Client: The target is a CUB domain of the Drosophila melanogaster cubilin homolog: CGSIYNALSGKFTSPYYPASYPPNIECLWLLEASMGNSLSLTLESMDLEKSESCNRDYLEVREESESGQLIGVYCGNEVPGVIHSRGAIWMKFKSDDDNVGEGFMASYNYE

The starting antibody Fv is: VH: QVQLVQSGAEVKKPGASVKVSCKAFGYTFTNYSYHWVRQAPGQGLEWVGWIVTNNGLTNYAQKFQGRVTMTRDTSISTAYMELSRLRSDDTAVYYCARLEPSRRLKYIWGQGTMVTVSS VL: DIQMTQSPSSVSASVGDRVTIACRASESIIYVLNWYQQRPGKAPQLLIYAASKLSSGVPSRFSGSGSGTDFTLTINSLQPEDFATYYCQQGLSASWTFGGGTKLEIK

The predicted pose of the binder on its target:
Amino acid sequence: CGSIYNALSGKFTSPYYPASYPPNIECLWLLEASMGNSLSLTLESMDLEKSESCNRDYLEVREESESGQLIGVYCGNEVPGVIHSRGAIWMKFKSDDDNVGEGFMASYNYE
Amino acid sequence: QVQLVQSGAEVKKPGASVKVSCKAFGYTFTNYSYHWVRQAPGQGLEWVGWIVTNNGLTNYAQKFQGRVTMTRDTSISTAYMELSRLRSDDTAVYYCARLEPSRRLKYIWGQGTMVTVSS
Amino acid sequence: DIQMTQSPSSVSASVGDRVTIACRASESIIYVLNWYQQRPGKAPQLLIYAASKLSSGVPSRFSGSGSGTDFTLTINSLQPEDFATYYCQQGLSASWTFGGGTKLEIK
């Protein structure tokens, strides 16, 4: 699951959001940037199973691609501040084989 | 055990608004999301939208954008759906639903609220 | 929005029969699909989630299968209480969609 987004703004969620996401799923999003545009990504809501290093259920956010600069890895129910990137944002959601939360909702805007 | 009790049936004229309530009993209101689904007589189910009670985030089906507002009042464990500029094809039973706290992906449904729009 | 197409729109069957109901998504929903049962005058009840997992308390004569775009609900050895309308629903996107329903009637 997941998608590539290139509109001026958008919203996306974990599967079943706002109900619990399924176990053992991996979703990938790429938020493309137009030449000269920056992006902001807001986690509007998050409820992922908390783990000590966010190594079970998590959101991973990077600049540009899966090999790009790590912006952060998130879990639990405390959302980070707005994430800014001068270019594209790559994002992965992964759940393990047990313990699930209600998932997340995210929005993005071109700046 | 959680129960959802909805407000009573409503008869409205075209152009009016209706606000349906859904009160939760027996468990915490604020940690769960509420869905609204309607069903016209003899027809199938139609998702109207959802609200996240922790922060009030909403998402509405495109058909209802601009006419529906979902809110909540956490102090009385109640979610609301208001539909404005009613027309005859809004006649339906309106259900609220939310997840059962102890069971993933199992929904608890309210009893439904019949809204009739007639002149 | 992801369109959900159910077939058939109605089925006539007898107690003891095996019935299969199909649901097709307009794009892949992987396995993020629910099946609901609705008896006349009642709210819908979840039967199956994640394409194949039975909700608590649902009899084992109900089963679901499929992934991607094509899904089925199977009811083995129909009982009198199974005569109802059945709906599929995708949960992958933020905007949920239901299939048009399949009415299962006694023959």
């Amino acid at each position: 699951c997941g998608s590539i987004y290139n509109a001026l703004s958008g919203k996306f969620t974990s599967p079943y959001y706002p109900a619990s996401y399924p176990p053992n799923i991996e979703c990938l999003w790429l938020l493309e940037a137009s030449m000269g545009n920056s992006l902001s990504l807001t986690l509007e809501s998050m409820d992922l199973e908390k783990s000590e290093s966010c190594n079970r259920d998590y959101l991973e956010v990077r600049e540009e691609s899966e090999s790009g600069q790590l912006i952060g890895v998130y879990c639990g129910n405390e959302v980070p501040g707005v994430i800014h990137s001068r270019g594209a944002i790559w994002m992965k959601f992964k759940s393990d084989d047990d313990n699930v939360g209600e998932g997340f909702m995210a929005s993005y805007n071109y700046e | 055990q959680v129960q959802l009790v909805q407000s009573g049936a409503e008869v409205k004229k075209p152009g009016a608004s209706v606000k349906v309530s859904c009160k939760a009993f027996g468990y915490t209101f604020t940690n769960y999301s509420y869905h609204w689904v309607r069903q016209a007589p003899g027809q199938g189910l139609e998702w109207v939208g959802w609200i996240v009670t922790n922060n009030g985030l909403t998402n509405y089906a495109q058909k209802f954008q601009g006419r529906v507002t979902m809110t909540r009042d956490t102090s009385i464990s109640t979610a609301y759906m208001e539909l404005s500029r009613l027309r005859s094809d809004d006649t339906a039973v309106y259900y609220c639903a939310r997840l059962e706290p102890s069971r993933r992906l199992k929904y608890i449904w309210g009893q439904g609220t019949m809204v009739t729009v007639s002149s | 929005d992801i369109q959900m197409t159910q077939s058939p729109s109605s089925v006539s069957a007898s107690v003891g029969d095996r019935v299969t109901i199909a649901c097709r998504a307009s794009e892949s929903i992987i396995y993020v699909l629910n099946w609901y049962q609705q008896r006349p005058g009642k709210a819908p009840q979840l039967l199956i989630y994640a394409a194949s997992k039975l909700s608590s308390g649902v009899p084992s004569r109900f089963s679901g299968s499929g992934s991607g775009t094509d899904f089925t609900l199977t009811i083995n050895s129909l009982q009198p209480e199974d005569f109802a309308t059945y709906y599929c629903q995708q949960g992958l996107s933020a905007s949920w969609t239901f299939g048009g329903g399949t009415k299962l009637e006694i023959k």

Consultant: All structures and binding effects discussed here are computed, not measured.

Client: Numbering sequentially along the heavy (H:) and light (L:) chains, the first round changes H:arginine 104 to methionine and L:leucine 33 to glutamate. H:Arg104 has no stable contact, while L:Leu33's backbone hydrogen-bonds to target Tyr16. Are these gain-of-affinity substitutions?

Consultant: No, they greatly reduce predicted affinity, so the parent sequence stays. No reliable binding arrangement emerges. A charge near target Tyr16 may be unwelcome, but either substitution could be responsible.

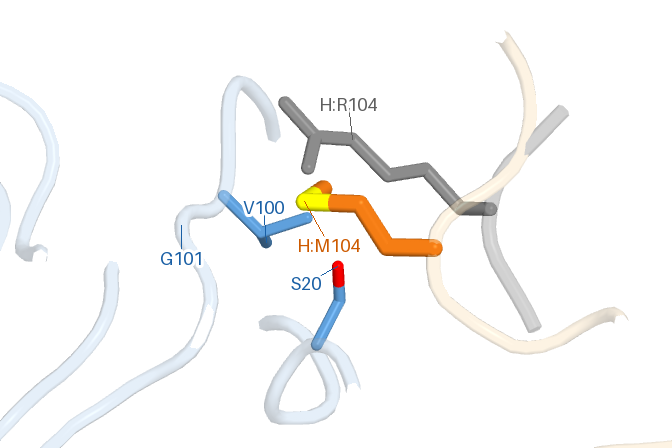
H:arginine 104 (gray) to methionine (orange), overlaid on the parent's pose, with target Ser20, Val100 and Gly101 (blue). Throughout, dashed lines are the polar contacts of just the one model drawn; only those that persist from model to model count as bonds in the text.

Client: H:Asn31 grazes target Glu102, and H:Leu57 rests against target Glu44. Does changing H:asparagine 31 to serine and H:leucine 57 to asparagine gain or lose affinity?

Consultant: It loses predicted affinity and is dropped. The complex is too uncertain to reveal contacts, though losing leucine's nonpolar surface may matter.

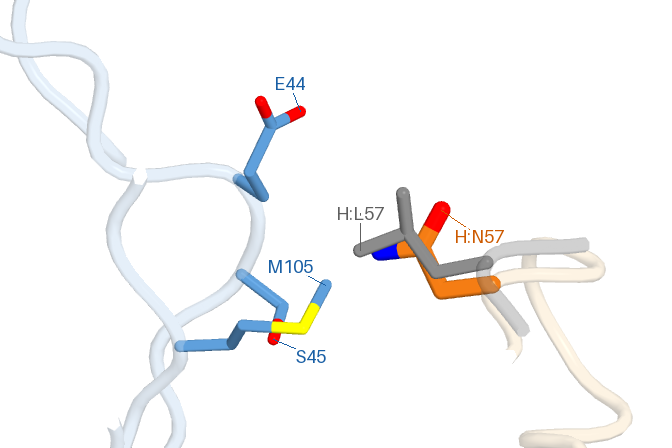
H:leucine 57 to asparagine, with target Glu44, Ser45 and Met105.

Client: H:His35 lies against target Pro18, and framework L:Tyr49 brushes target Tyr16. How does binding shift with H:histidine 35 to glutamine and L:tyrosine 49 to phenylalanine?

Consultant: Predicted binding shifts upward, and both enter the parent sequence. The new residues only skim those same partners, while H:Leu105 gains packing against target Ala19, suggesting an indirect benefit.

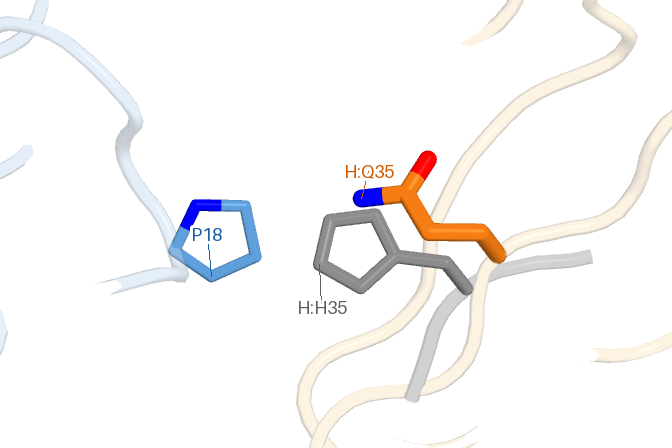
H:histidine 35 to glutamine, with target Pro18.

Client: Neither H:Asn31 nor H:Arg103 now holds a steady contact. Does changing H:asparagine 31 to serine and H:arginine 103 to aspartate leave affinity intact?

Consultant: Yes, computed affinity is about the same, and the parent sequence stays. Neither replacement engages the target. Tolerance of serine here points toward H:Asn57 as the earlier problem.

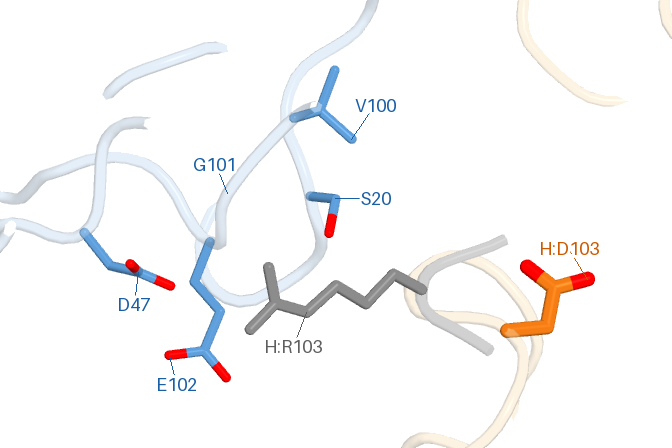
H:arginine 103 to aspartate, with target Ser20, Asp47 and Glu102.

Client: H:Leu99 meets target Ala19, and L:Leu92 meets target Cys1 and Pro15. Should H:leucine 99 to serine with L:leucine 92 to glutamine enhance or reduce affinity?

Consultant: The pair is expected to reduce it and is discarded. H:Ser99 keeps target Ala19 and hydrogen-bonds to target Ser20, but L:Gln92 disengages. The antibody shifts, losing packing at target Glu44 and Pro22. The polar bonds apparently cannot replace the nonpolar fit.

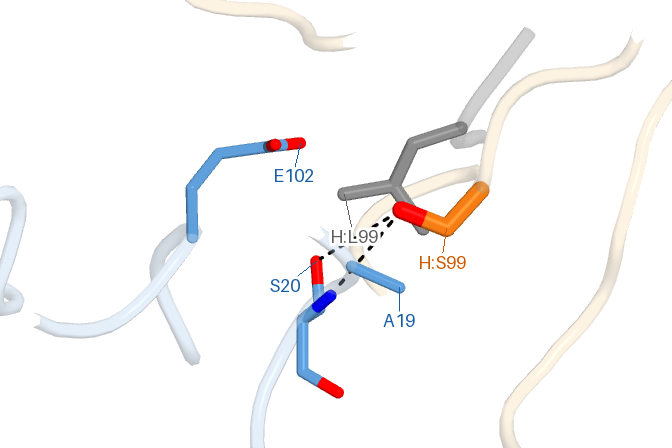
H:leucine 99 to serine, the parent overlaid on the new pose, with target Ala19 and Ser20.

Client: H:Pro101 has no lasting contact, and L:Phe49 skims target Tyr16. Are H:proline 101 to arginine and L:phenylalanine 49 to aspartate gain-of-affinity substitutions?

Consultant: Yes, predicted affinity improves, and both are kept. From CDR-H3, H:Arg101 forms a salt bridge with target Glu102 and hydrogen-bonds to target Tyr17, Pro18 and Ser20. L:Asp49 remains marginal. Arginine's reach and charge are the likelier cause, although its effect is not isolated.

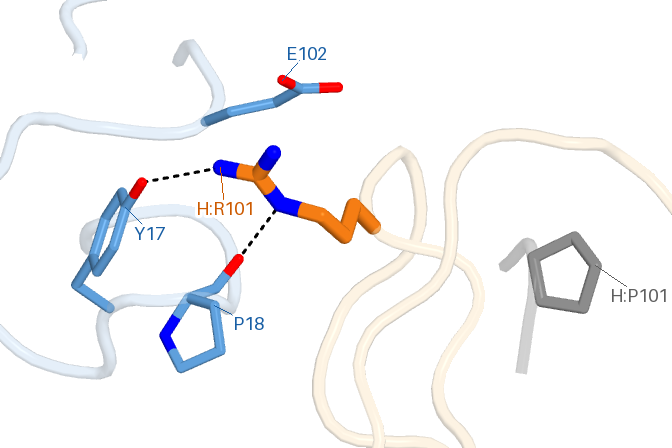
H:proline 101 to arginine, the parent overlaid on the new pose, with target Tyr17, Pro18 and Glu102.

Client: L:Gly91 bonds backbone to backbone with target Tyr16, and L:Ala94 grazes target Lys11 through Thr13. Does changing L:glycine 91 to leucine and L:alanine 94 to asparagine gain or lose affinity?

Consultant: It loses heavily in the predictions and is dropped. No dependable pose remains. CDR-L3 may lack room for larger side chains so close to the target backbone.

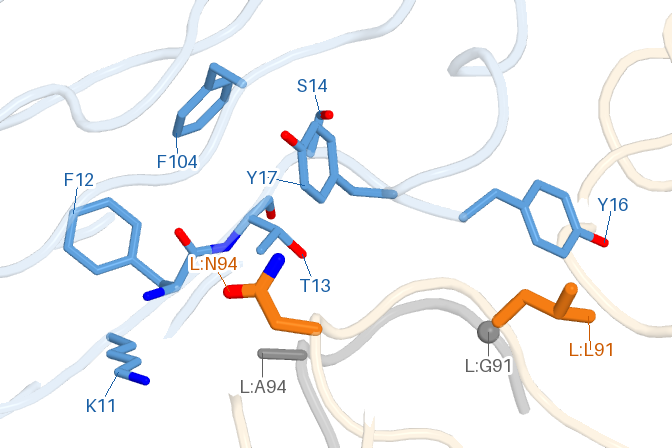
L:glycine 91 to leucine and L:alanine 94 to asparagine, overlaid on the parent's pose, with target Lys11, Thr13 and Tyr16.

Client: H:Leu57 sits against target Glu44, and L:Asp49 brushes target Tyr16. How does binding shift with H:leucine 57 to isoleucine and L:aspartate 49 to phenylalanine?

Consultant: Modelled binding shifts sharply downward, so neither stays. H:Ile57 meets target Met105 instead, and L:Phe49 holds no contact. The antibody moves, gaining bonds to target Glu102 but losing contacts made by H:Trp50, H:Thr58 and H:Leu99. Isoleucine's branching may fit poorly, though losing the aspartate could also contribute.

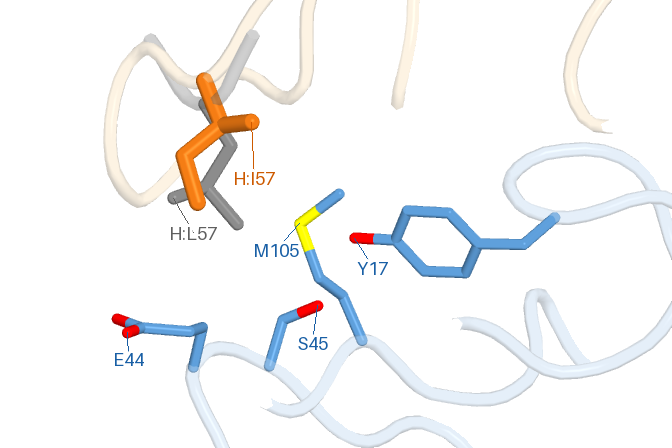
H:leucine 57 to isoleucine, with target Glu44 and Met105.

Client: H:Asn31 now hydrogen-bonds to target Glu102, and H:Leu105 covers target Tyr16 and Ala19. Does changing H:asparagine 31 to histidine and H:leucine 105 to isoleucine leave affinity intact?

Consultant: Yes, predicted affinity is essentially intact, and the parent sequence stands. H:Ile105 preserves the packing. H:His31 only grazes target Glu102, suggesting that the lost bond matters little.

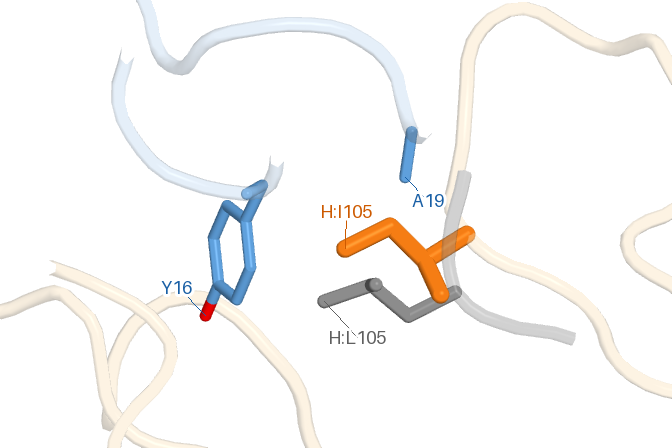
H:leucine 105 to isoleucine, with target Tyr16 and Ala19.

Client: H:Leu57 contacts target Glu44, and H:Thr58's backbone bonds to target Lys11. Should H:leucine 57 to serine with H:threonine 58 to glycine enhance or reduce affinity?

Consultant: A reduction is expected, and both are discarded. H:Ser57 scarcely reaches target Met105, and H:Gly58 loses the bond. Smaller residues probably sacrifice packing and loosen CDR-H2.

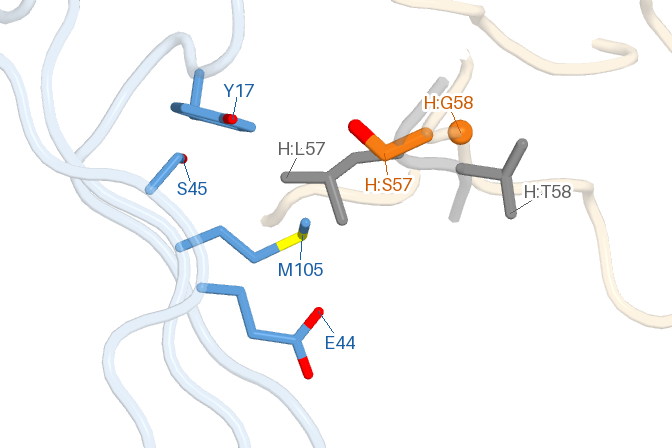
H:leucine 57 to serine and H:threonine 58 to glycine, with target Glu44 and Met105.

Client: H:Arg104 and H:Lys106 lack stable contacts. Are H:arginine 104 to glutamine and H:lysine 106 to phenylalanine gain-of-affinity substitutions?

Consultant: Yes, computed affinity improves, and both carry forward. Neither engages the target, so direct contacts offer no explanation. Elsewhere, H:Ser33 bonds to target Glu102, and H:Trp50 and H:Val52 gain contacts with target Tyr17, while H:Thr58 and H:Leu105 lose theirs. The loops may settle differently.

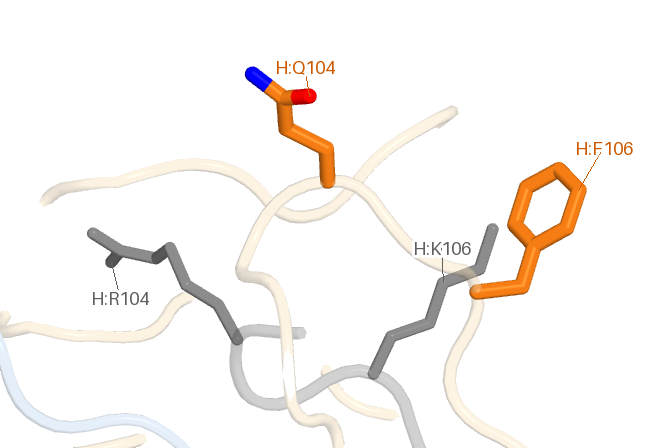
H:arginine 104 to glutamine and H:lysine 106 to phenylalanine, the parent overlaid on the new pose.

Client: The backbones of H:Ser102 and L:Leu33 bond to target Ser20 and Tyr16, respectively. Does changing H:serine 102 to asparagine and L:leucine 33 to tryptophan gain or lose affinity?

Consultant: Neither; predicted affinity is roughly conserved, and the parent sequence stays. Both bonds survive, plausibly because they need no particular side chain, while neighboring contacts with target Ser20 rearrange.

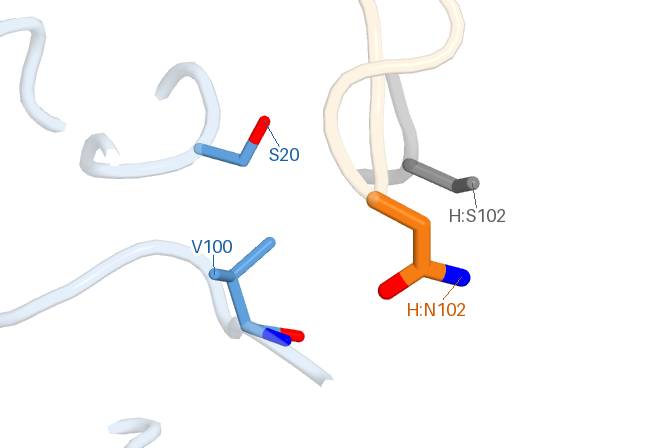
H:serine 102 to asparagine, with target Ser20 and Val100.

Client: H:Ser33 touches target Pro18 and bonds to target Glu102, while H:Ser102 bonds to target Ser20. How does binding shift with H:serine 33 to arginine and H:serine 102 to tyrosine?

Consultant: Predicted binding falls steeply, and both are dropped. H:Arg33 makes a salt bridge with target Glu102, but H:Tyr102 loses its bond. The antibody shifts, breaking contacts made by H:Val52, H:Asn55 and H:Glu100. Added bulk probably outweighs the charge pairing.

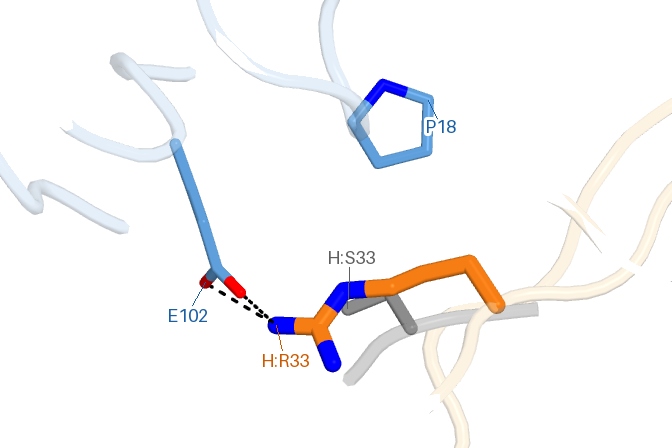
H:serine 33 to arginine, with target Pro18 and Glu102.

Client: H:Asn54 has no steady partner, and H:Glu100's backbone bonds to target Ser20. Should H:asparagine 54 to lysine with H:glutamate 100 to tryptophan enhance or reduce affinity?

Consultant: They are expected to enhance it, and both are kept. H:Lys54 forms a salt bridge with target Asp47. H:Trp100 still bonds to target Ser20 and spreads across target Tyr16, Ala19 and Ser20. Charge pairing, aromatic surface or both seem to outweigh packing lost by H:Arg101, L:Leu92 and L:Trp96.

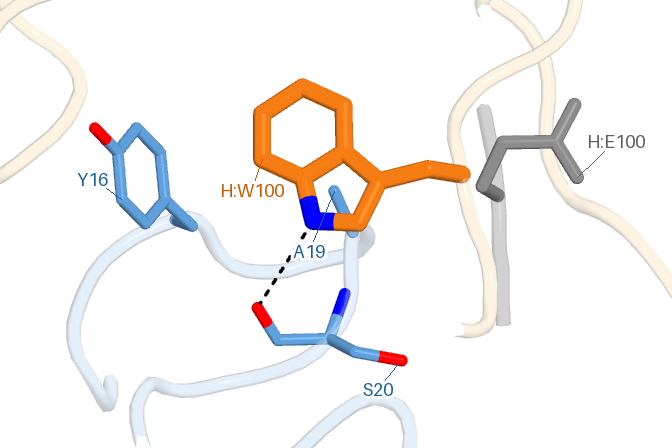
H:glutamate 100 to tryptophan, with target Tyr16, Ala19 and Ser20.

Client: H:Leu57 lies against target Glu44 and Met105, and H:Arg103 skims target Tyr16 and Ser20 through Pro23. Does changing H:leucine 57 to tryptophan and H:arginine 103 to tyrosine leave affinity intact?

Consultant: No, modelled affinity drops, and neither is retained. H:Trp57 additionally reaches target Lys11, and H:Tyr103 grazes target Asn99, but H:Asn55 loses its bond to target Ser45. The larger ring may disturb CDR-H2.

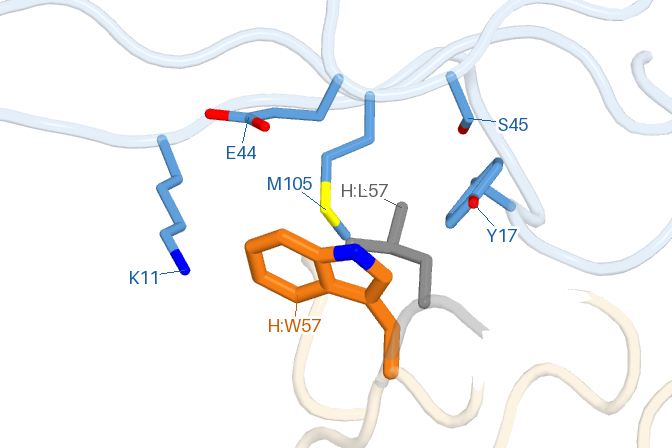
H:leucine 57 to tryptophan, with target Lys11, Glu44, Ser45 and Met105.

Client: H:Ser33 still engages target Pro18 and Glu102, and L:Asp49 brushes target Tyr16. Are H:serine 33 to phenylalanine and L:aspartate 49 to glutamate gain-of-affinity substitutions?

Consultant: No, they reduce predicted affinity and are discarded. H:Phe33 covers target Pro18 and Ala19 but loses the hydrogen bond, while L:Glu49 stays marginal. CDR-H2 loses contacts with target Tyr17, Ser45 and Asp47, again suggesting crowding at H:33.

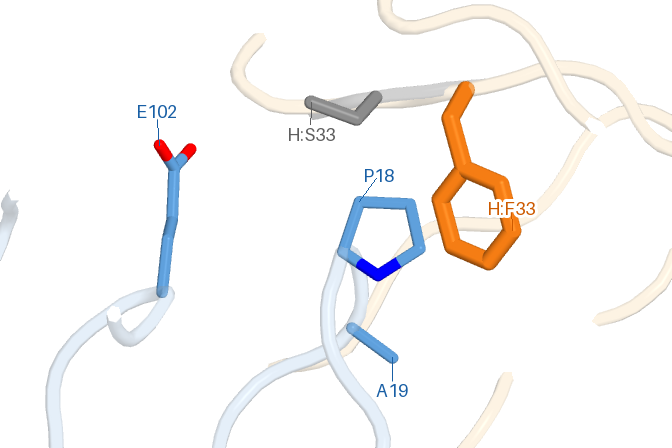
H:serine 33 to phenylalanine, with target Pro18, Ala19 and Glu102.

Client: Which design is best overall?

Consultant: The round-fourteen design, which carries H:Gln35, H:Lys54, H:Trp100, H:Arg101, H:Gln104, H:Phe106 and L:Asp49. It is predicted to bind far better than the start, with moderate confidence in its interface.

Its sequence is: VH: QVQLVQSGAEVKKPGASVKVSCKAFGYTFTNYSYQWVRQAPGQGLEWVGWIVTKNGLTNYAQKFQGRVTMTRDTSISTAYMELSRLRSDDTAVYYCARLWRSRQLFYIWGQGTMVTVSS VL: DIQMTQSPSSVSASVGDRVTIACRASESIIYVLNWYQQRPGKAPQLLIDAASKLSSGVPSRFSGSGSGTDFTLTINSLQPEDFATYYCQQGLSASWTFGGGTKLEIK

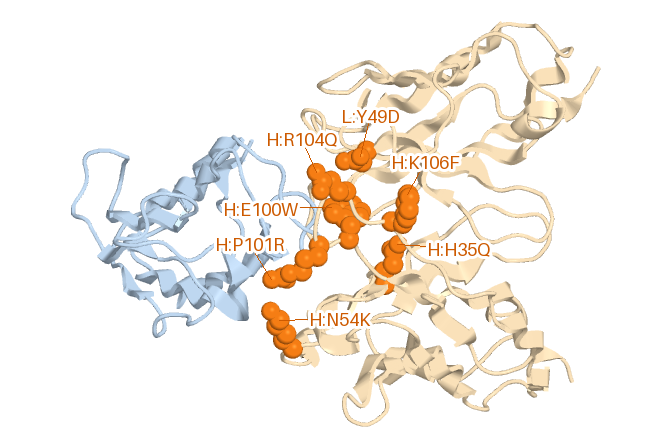
The final complex, with the target pale blue, the binder pale orange and the substituted side chains as orange spheres.

Client: What does this target want from a binder?

Consultant: The predictions favor enclosing the target loop from Pro15 to Ser20. Target Tyr16 takes hydrogen bonds from L:Asn34 and the backbones of L:Leu33, L:Ala50 and L:Gly91. Aromatic or aliphatic side chains cover the loop, notably H:Trp50, H:Val52, H:Leu99, H:Trp100, L:Val32 and L:Leu92. Long, positive side chains suit the nearby acidic surface, where H:Lys54 and H:Arg101 both end up paired with target Asp47.

They also favor a small polar residue at H:33 and leucine at H:57, where every replacement tried belongs to a poorer design. They discourage bulk at H:33 or L:91, polar replacements for the packing leucines, and possibly negative charge at L:33. Because the substitutions come in pairs, these individual preferences remain inferences.